Redesigning a minibinder against a PTS EIIB domain

The target is a PTS EIIB type-2 domain-containing protein from Anaerolineae.

Target sequence: MRIIIISGCSAGVAHSKMITAALRKELESRQFEVAVEEHGGWGSPKRIDSEFIRTADLVILVTAIRIMGMERFQHLPIYKEEVHKALMNPKETVDKALEMLQNVKKE

Starting binder sequence: MEELIRLLIRLGRQTDSPRLRAEAADLVSIAREFEEEMKNSDDEEAKEMFEEIFREFAEELIEELRRHIRRQRRRRKRHHN

Backbone model:
């Protein structure tokens, strides 16, 4: 399973990096492949490879700011989570995202 | 985690780098927010996970701060009589 993390935080680069580190650690412990895109830092974010996006299964979106280029993910289920929740309880964020994915697949 | 917070504050005050000072302040702010959020929580797993991640980021920044401050001190000494 391939999972995309999109993060953005107006408070600084450390929030975004800590959120992605926490979520990546949890997802990789479950044997998922992960790509991350961090917004809100200096300059434009390093974009995820388009082949990974094409073959991905789920997006986890954690942002307090507007994310440019979200049209790239419109073909994917997107789970949105609050910045402080994702930082404070990443395991619950992942559980809820996967629960949402299971519900979409039943349809 | 309080020991790392104190060190970030101390080294952040010593650096002449605005970027490193801002990054130290950011990590301290995140840790204080977590402490407040978890004040009345009994979720030990969440506390342990956050502390592990915070320690990794804090220790990396502290090492960068120490390297920068050492270079900063050497430059100042070379420019004084």
């Amino acid at each position: 399973m391939r999972i995309i993390i999109i993060s953005g935080c107006s408070a600084g680069v450390a929030h975004s990096k800590m959120i992605t580190a926490a979520l990546r650690k949890e997802l990789e412990s479950r044997q998922f492949e992960v790509a991350v895109e961090e917004h809100g830092g200096w300059g434009s974010p390093k974009r995820i490879d388009s082949e990974f996006i094409r073959t991905a299964d789920l997006v986890i979106l954690v942002t307090a700011i507007r994310i440019m280029g979200m049209e790239r993910f419109q073909h994917l289920p997107i789970y949105k989570e609050e910045v402080h929740k994702a930082l404070m309880n990443p395991k619950e964020t992942v559980d809820k995202a996967l629960e949402m994915l299971q519900n979409v697949k039943k349809e | 985690m309080e020991e790392l917070i104190r060190l970030l504050i101390r080294l952040g005050r010593q650096t002449d780098s605005p970027r490193l000072r801002a990054e130290a302040a950011d990590l301290v702010s995140i840790a204080r927010e977590f402490e407040e959020e978890m004040k009345n929580s009994d979720d030990e797993e969440a506390k342990e996970m956050f502390e592990e991640i915070f320690r990794e980021f804090a220790e990396e920044l502290i090492e960068e701060l120490r390297r920068h401050i050492r270079r900063q001190r050497r430059r100042r000494k070379r420019h004084h009589n």

All structures and binding effects here are computational predictions rather than laboratory measurements.

Should isoleucine 53 be changed to threonine, the first design predicted, recognition of the target would continue essentially unaltered. In the binder's third helix, Ile53 had rested against the target's Met18 and Ala22, and the smaller threonine kept only Met18. The starting sequence remained the baseline, the best design so far.

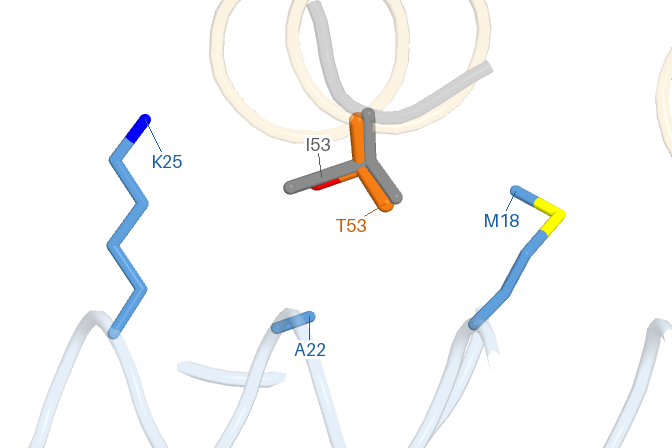
Isoleucine 53 (gray) to threonine (orange), with the target's Met18, Ala22 and Lys25 (blue). Throughout, dashed lines are the polar contacts of just the one model drawn; the description keeps to bonds found in a majority of the models.

After the replacement of isoleucine 30 with tryptophan, the binder was predicted to hold the target far more loosely than the baseline did. Ile30, in the second helix, had nestled against the target's Ala14, His15 and Met18. Tryptophan yielded no reliable binding arrangement, perhaps because its double ring was too bulky.

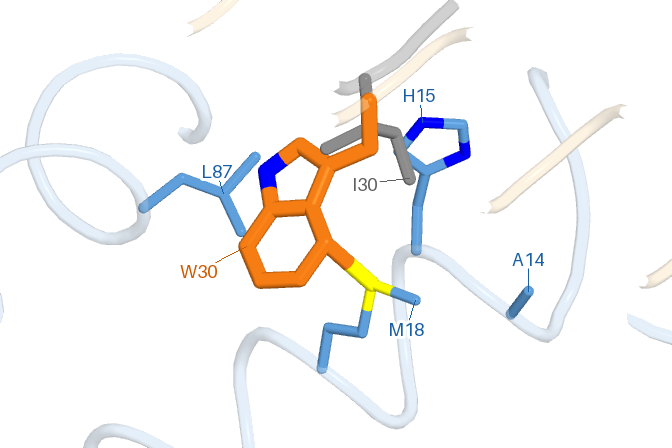
Isoleucine 30 to tryptophan, with the target's Ala14, His15, Met18 and Leu87.

For predicted binding, isoleucine 30 to glutamine was highly detrimental. The binder's placement was again uncertain. Glutamine is much slimmer than tryptophan, but its polar amide was probably a poor match for this largely nonpolar patch.

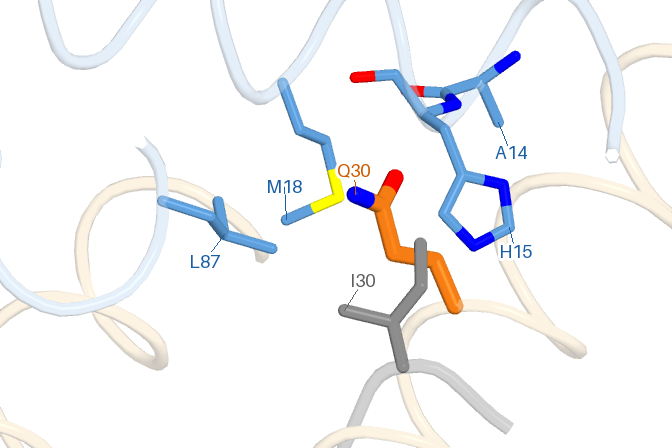
Isoleucine 30 to glutamine, with the target's Ala14, His15, Met18 and Leu87.

With phenylalanine 54 changed to valine, computed binding went down. The third-helix ring had leaned on the target's Met18. Valine may have left a gap, though the modelled complex was too doubtful to show this.

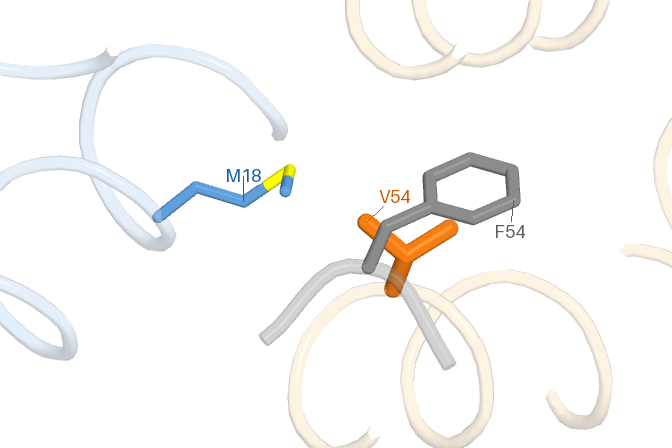
Phenylalanine 54 to valine, with the target's Met18.

When isoleucine 30 to tyrosine went into the binder, predicted affinity fell. No dependable complex emerged, but a rigid, hydroxyl-tipped ring plausibly fitted badly where compact isoleucine had sat.

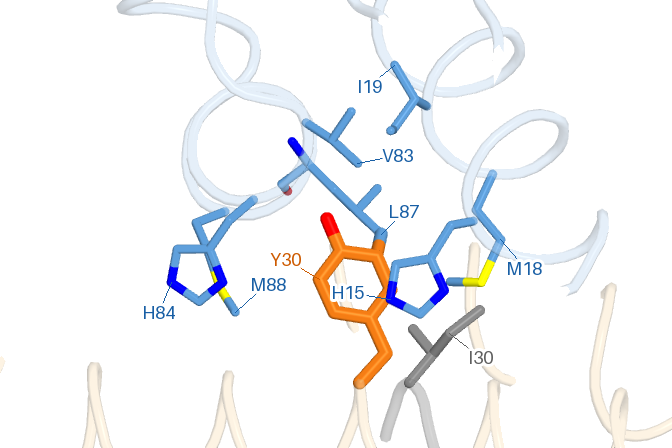
Isoleucine 30 to tyrosine, with target residues including His15, Met18, Leu87 and Met88.

Introducing isoleucine 30 to serine brought a decline in modelled binding. The new contacts could not be established. Small, polar serine could hardly crowd the site, so isoleucine's nonpolar surface seemed to matter in itself.

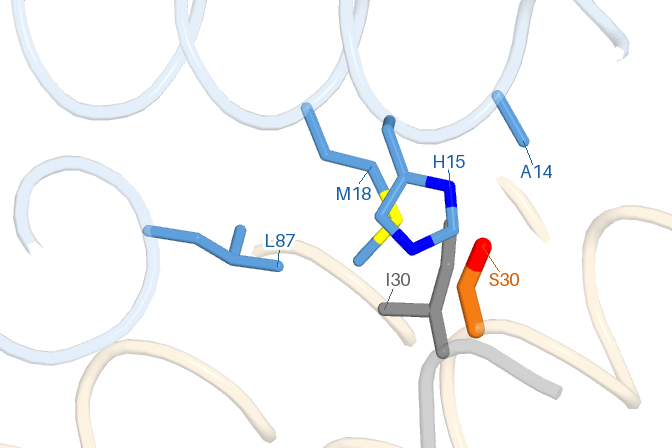
Isoleucine 30 to serine, with the target's Ala14, His15, Met18 and Leu87.

Should glutamate 52 become aspartate, the next design suggested, predicted recognition would stay much the same. Glu52, in the third helix, had formed a salt bridge with the target's Lys25. The shorter aspartate made no lasting contact, so that bridge appeared dispensable.

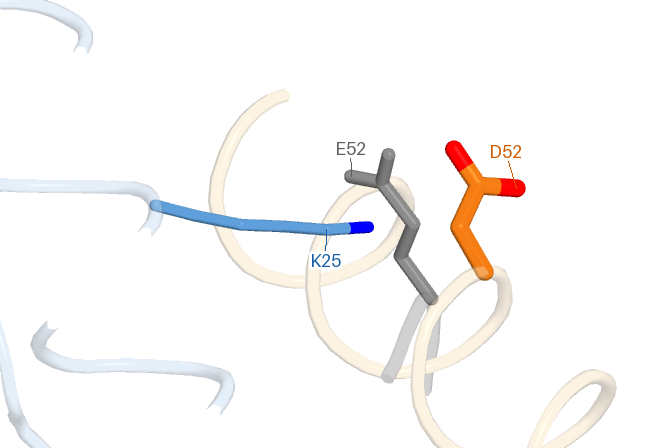
Glutamate 52 to aspartate, with the target's Lys25.

After isoleucine 30 to histidine together with phenylalanine 57 to tyrosine, the binder's predicted grip was far looser than the baseline's. Phe57, in the third helix, had lain against the target's Lys17, Met18 and Ala21. Both replacements added polarity near Met18, but the complex was unresolved and neither could be singled out.

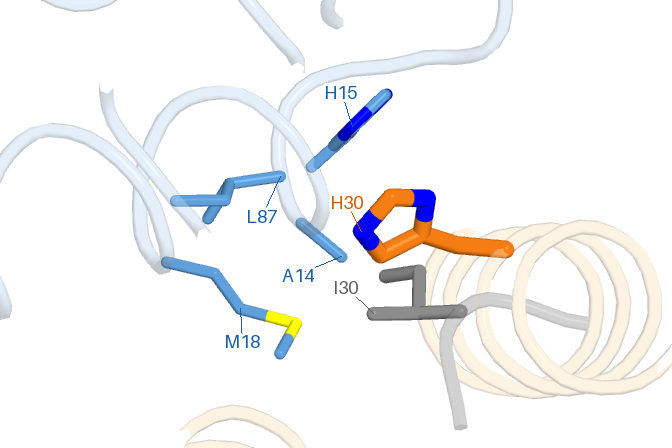
Isoleucine 30 to histidine, with the target's Ala14, His15, Met18 and Leu87.

For modelled binding, glutamate 52 to methionine was neutral. Methionine traded the salt bridge for packing against the target's Lys25, whose long stem is nonpolar. A negative charge again seemed optional here.

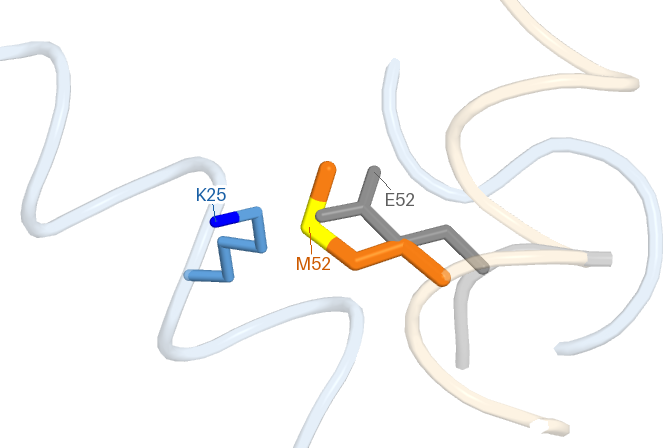
Glutamate 52 to methionine, with the target's Lys25.

With leucine 27 changed to arginine and glutamate 45 to aspartate, predicted binding dropped. Leu27, in the second helix, had touched the target's Ala14, while Glu45, in the third, only grazed its Lys91. Burying arginine's charge may have been costly, but the paired replacements and an unreliable model left the cause open.

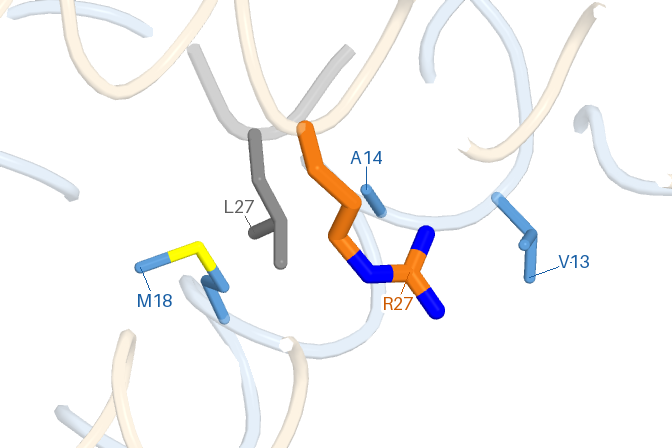
Leucine 27 to arginine, with the target's Val13, Ala14 and Met18.

When phenylalanine 57 to valine was put into the binder, computed affinity rose. Valine kept the contacts with the target's Lys17 and Met18 and gave up Ala21. The binder's Glu23 gained hydrogen bonds to the target backbone at Val13 and Ala14, and its Leu27 shifted from Ala14 to Met18. Removing the ring may have let the helices settle more comfortably. This design became the baseline.

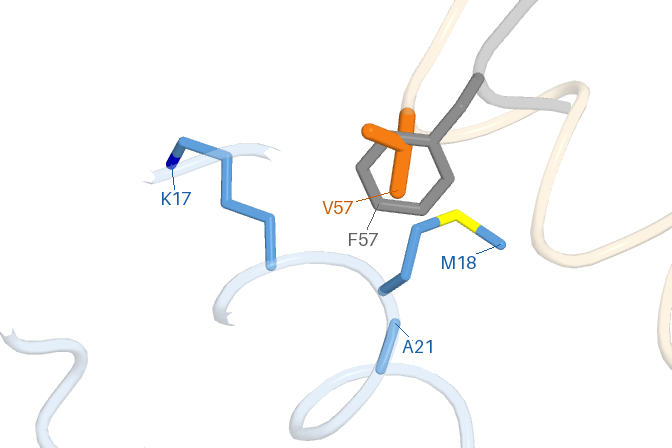
Phenylalanine 57 to valine, with the target's Lys17, Met18 and Ala21.

Introducing glutamate 44 to histidine produced no appreciable shift in predicted binding. Neither side chain at this third-helix position engaged the target consistently, which probably explained the indifference.

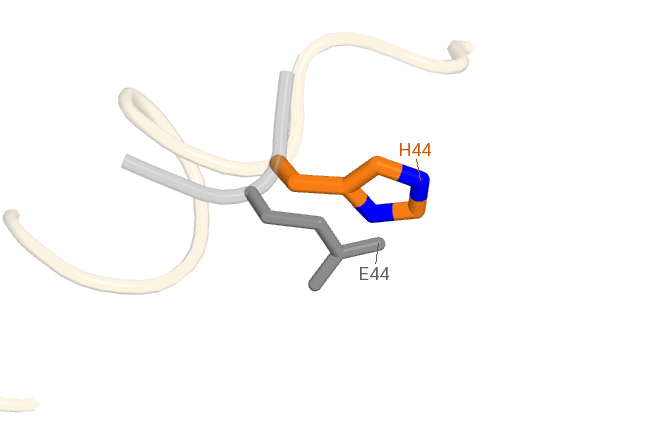
Glutamate 44 to histidine, with no target residue close enough to draw.

Should isoleucine 30 to tyrosine be made on the Val57 baseline, recognition was expected to deteriorate. This time the contacts were interpretable: tyrosine kept the target's His15 and Met18 and reached Leu87, but lost Ala14. The binder's Glu33 also let go of the target's His84 and Met88, and its Glu52 stopped packing against Lys25. The ring apparently found room at its neighbours' expense.

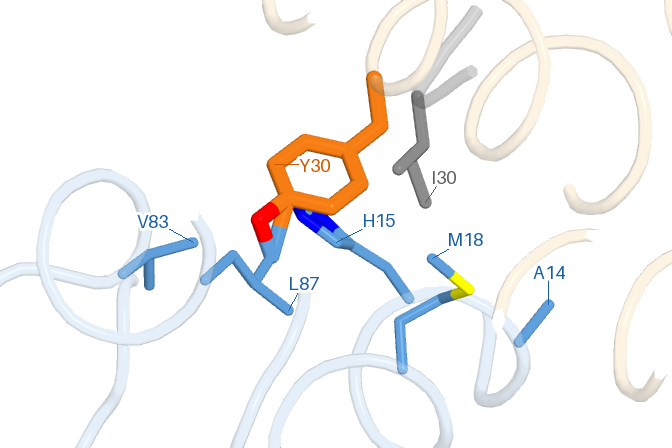
Isoleucine 30 to tyrosine, with the target's Ala14, His15, Met18, Val83 and Leu87.

After alanine 46 to arginine, the binder was predicted to hold on more tightly than the baseline did. Alanine, early in the third helix, had made no persistent contact. The long arginine donated a hydrogen bond to the backbone of the target's Met88 and lay against Asn89. That extra reach seemed to outweigh losing the backbone hydrogen bonds made by the binder's Glu23, and Arg46 joined the baseline.

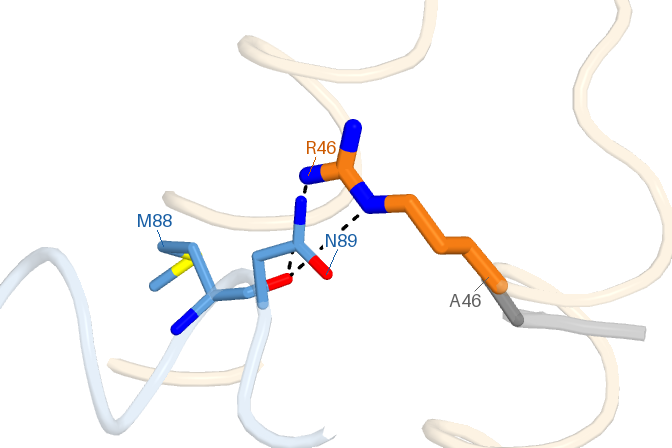
Alanine 46 to arginine, with the target's Met88 and Asn89.

For computed binding, isoleucine 30 to asparagine was severely detrimental. Isoleucine had by now spanned the target's Ala14, His15, Met18 and Leu87. Asparagine touched only His15, hydrogen bonding to it, while the binder's Asp26 lost its own bond to that histidine. The binder's Glu23 gained contacts with the target's Gly12 and Ala14, but these apparently could not replace the nonpolar packing.

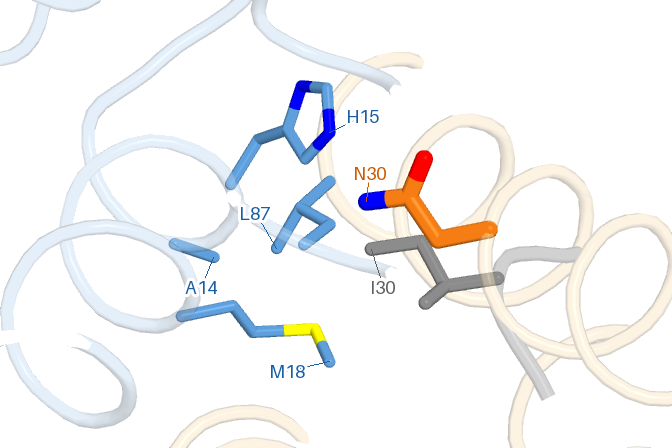
Isoleucine 30 to asparagine, with the target's Ala14, His15, Met18 and Leu87.

With phenylalanine 54 changed to leucine, predicted binding went down. The contacts did not explain this, since leucine sat against the target's Met18, which phenylalanine had only brushed in this baseline. As valine had also fared poorly, the ring may have supported the binder's own core.

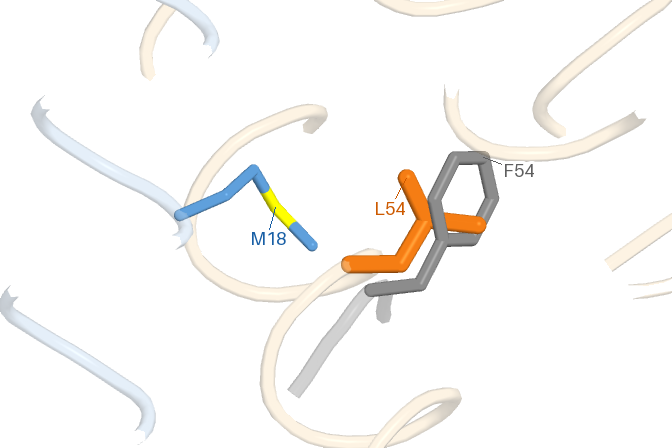
Phenylalanine 54 to leucine, with the target's Met18.

When isoleucine 53 to threonine and lysine 77 to proline went in together, modelled affinity rose. Threonine preserved isoleucine's contacts with the target's Met18, Ala21, Ala22 and Lys25, while position 77, in a binder loop, stayed out of the interface. Elsewhere, the binder's Glu23 gained a salt bridge with the target's Lys17. Threonine alone had been neutral, but on a different baseline, so neither replacement could take the credit. Both were carried forward.

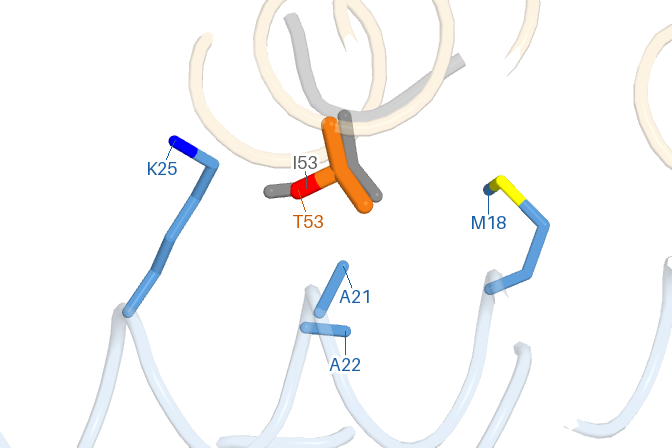
Isoleucine 53 to threonine, with the target's Met18, Ala21, Ala22 and Lys25.

Introducing arginine 19 to phenylalanine and phenylalanine 34 to serine, both in the second helix, gave a decline in predicted binding. Position 19 still touched the target's Trp42, and position 34 its Met88. However, the binder's Ile30 slipped off Ala14 and Leu87, and its Glu23 exchanged the Lys17 salt bridge for contacts with the target's Gly12, Val13 and Ala14. Serine may have covered Met88 less well, though the two effects could not be separated.

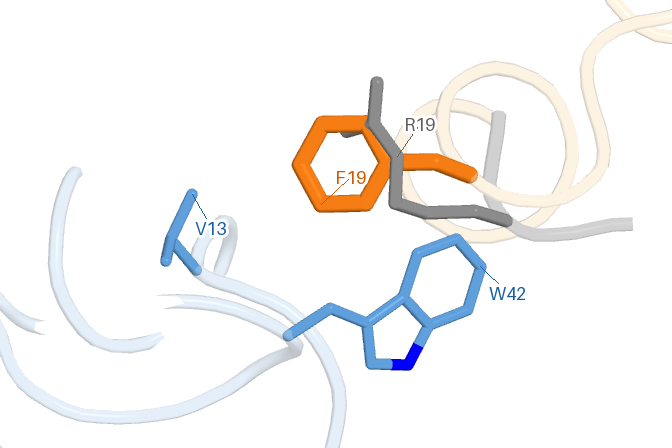
Arginine 19 to phenylalanine, with the target's Val13 and Trp42.

The best design overall carried Arg46, Thr53, Val57 and Pro77. It was predicted to bind far better than the starting sequence, with a confidently modelled interface.

Final binder sequence: MEELIRLLIRLGRQTDSPRLRAEAADLVSIAREFEEEMKNSDDEERKEMFEETFREVAEELIEELRRHIRRQRRRRPRHHN

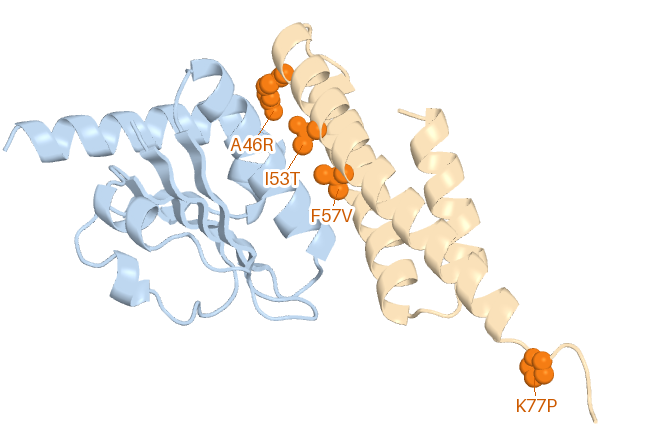
The final complex, with the target pale blue, the binder pale orange and the changed side chains as orange spheres.

The predictions favored a nonpolar centre over the target's Ala14, His15, Met18 and Leu87, supplied by the binder's Leu27, Ile30, Phe50, Phe54 and Val57. Position 30 preferred compact, branched isoleucine to every aromatic or polar alternative tried. Position 54 preferred phenylalanine to smaller side chains, whereas 57 did better with valine than phenylalanine, and 53 accepted isoleucine or threonine. Phe34 covered the target's Met88.

Around that centre, the predictions favored a long hydrogen bond donor, arginine, at binder position 46 to reach the target's Met88 backbone. The binder's Glu23, Asp26, Glu33 and Glu56 paired with the target's Lys17, His15, His84 and Lys25 respectively, although none was tested by replacement. Positions 44 and 52 tolerated the changes tried. The models argued most clearly against bulk or polarity at 30 and shrinking 54, and more tentatively against a charge at 27 or a small polar residue at 34.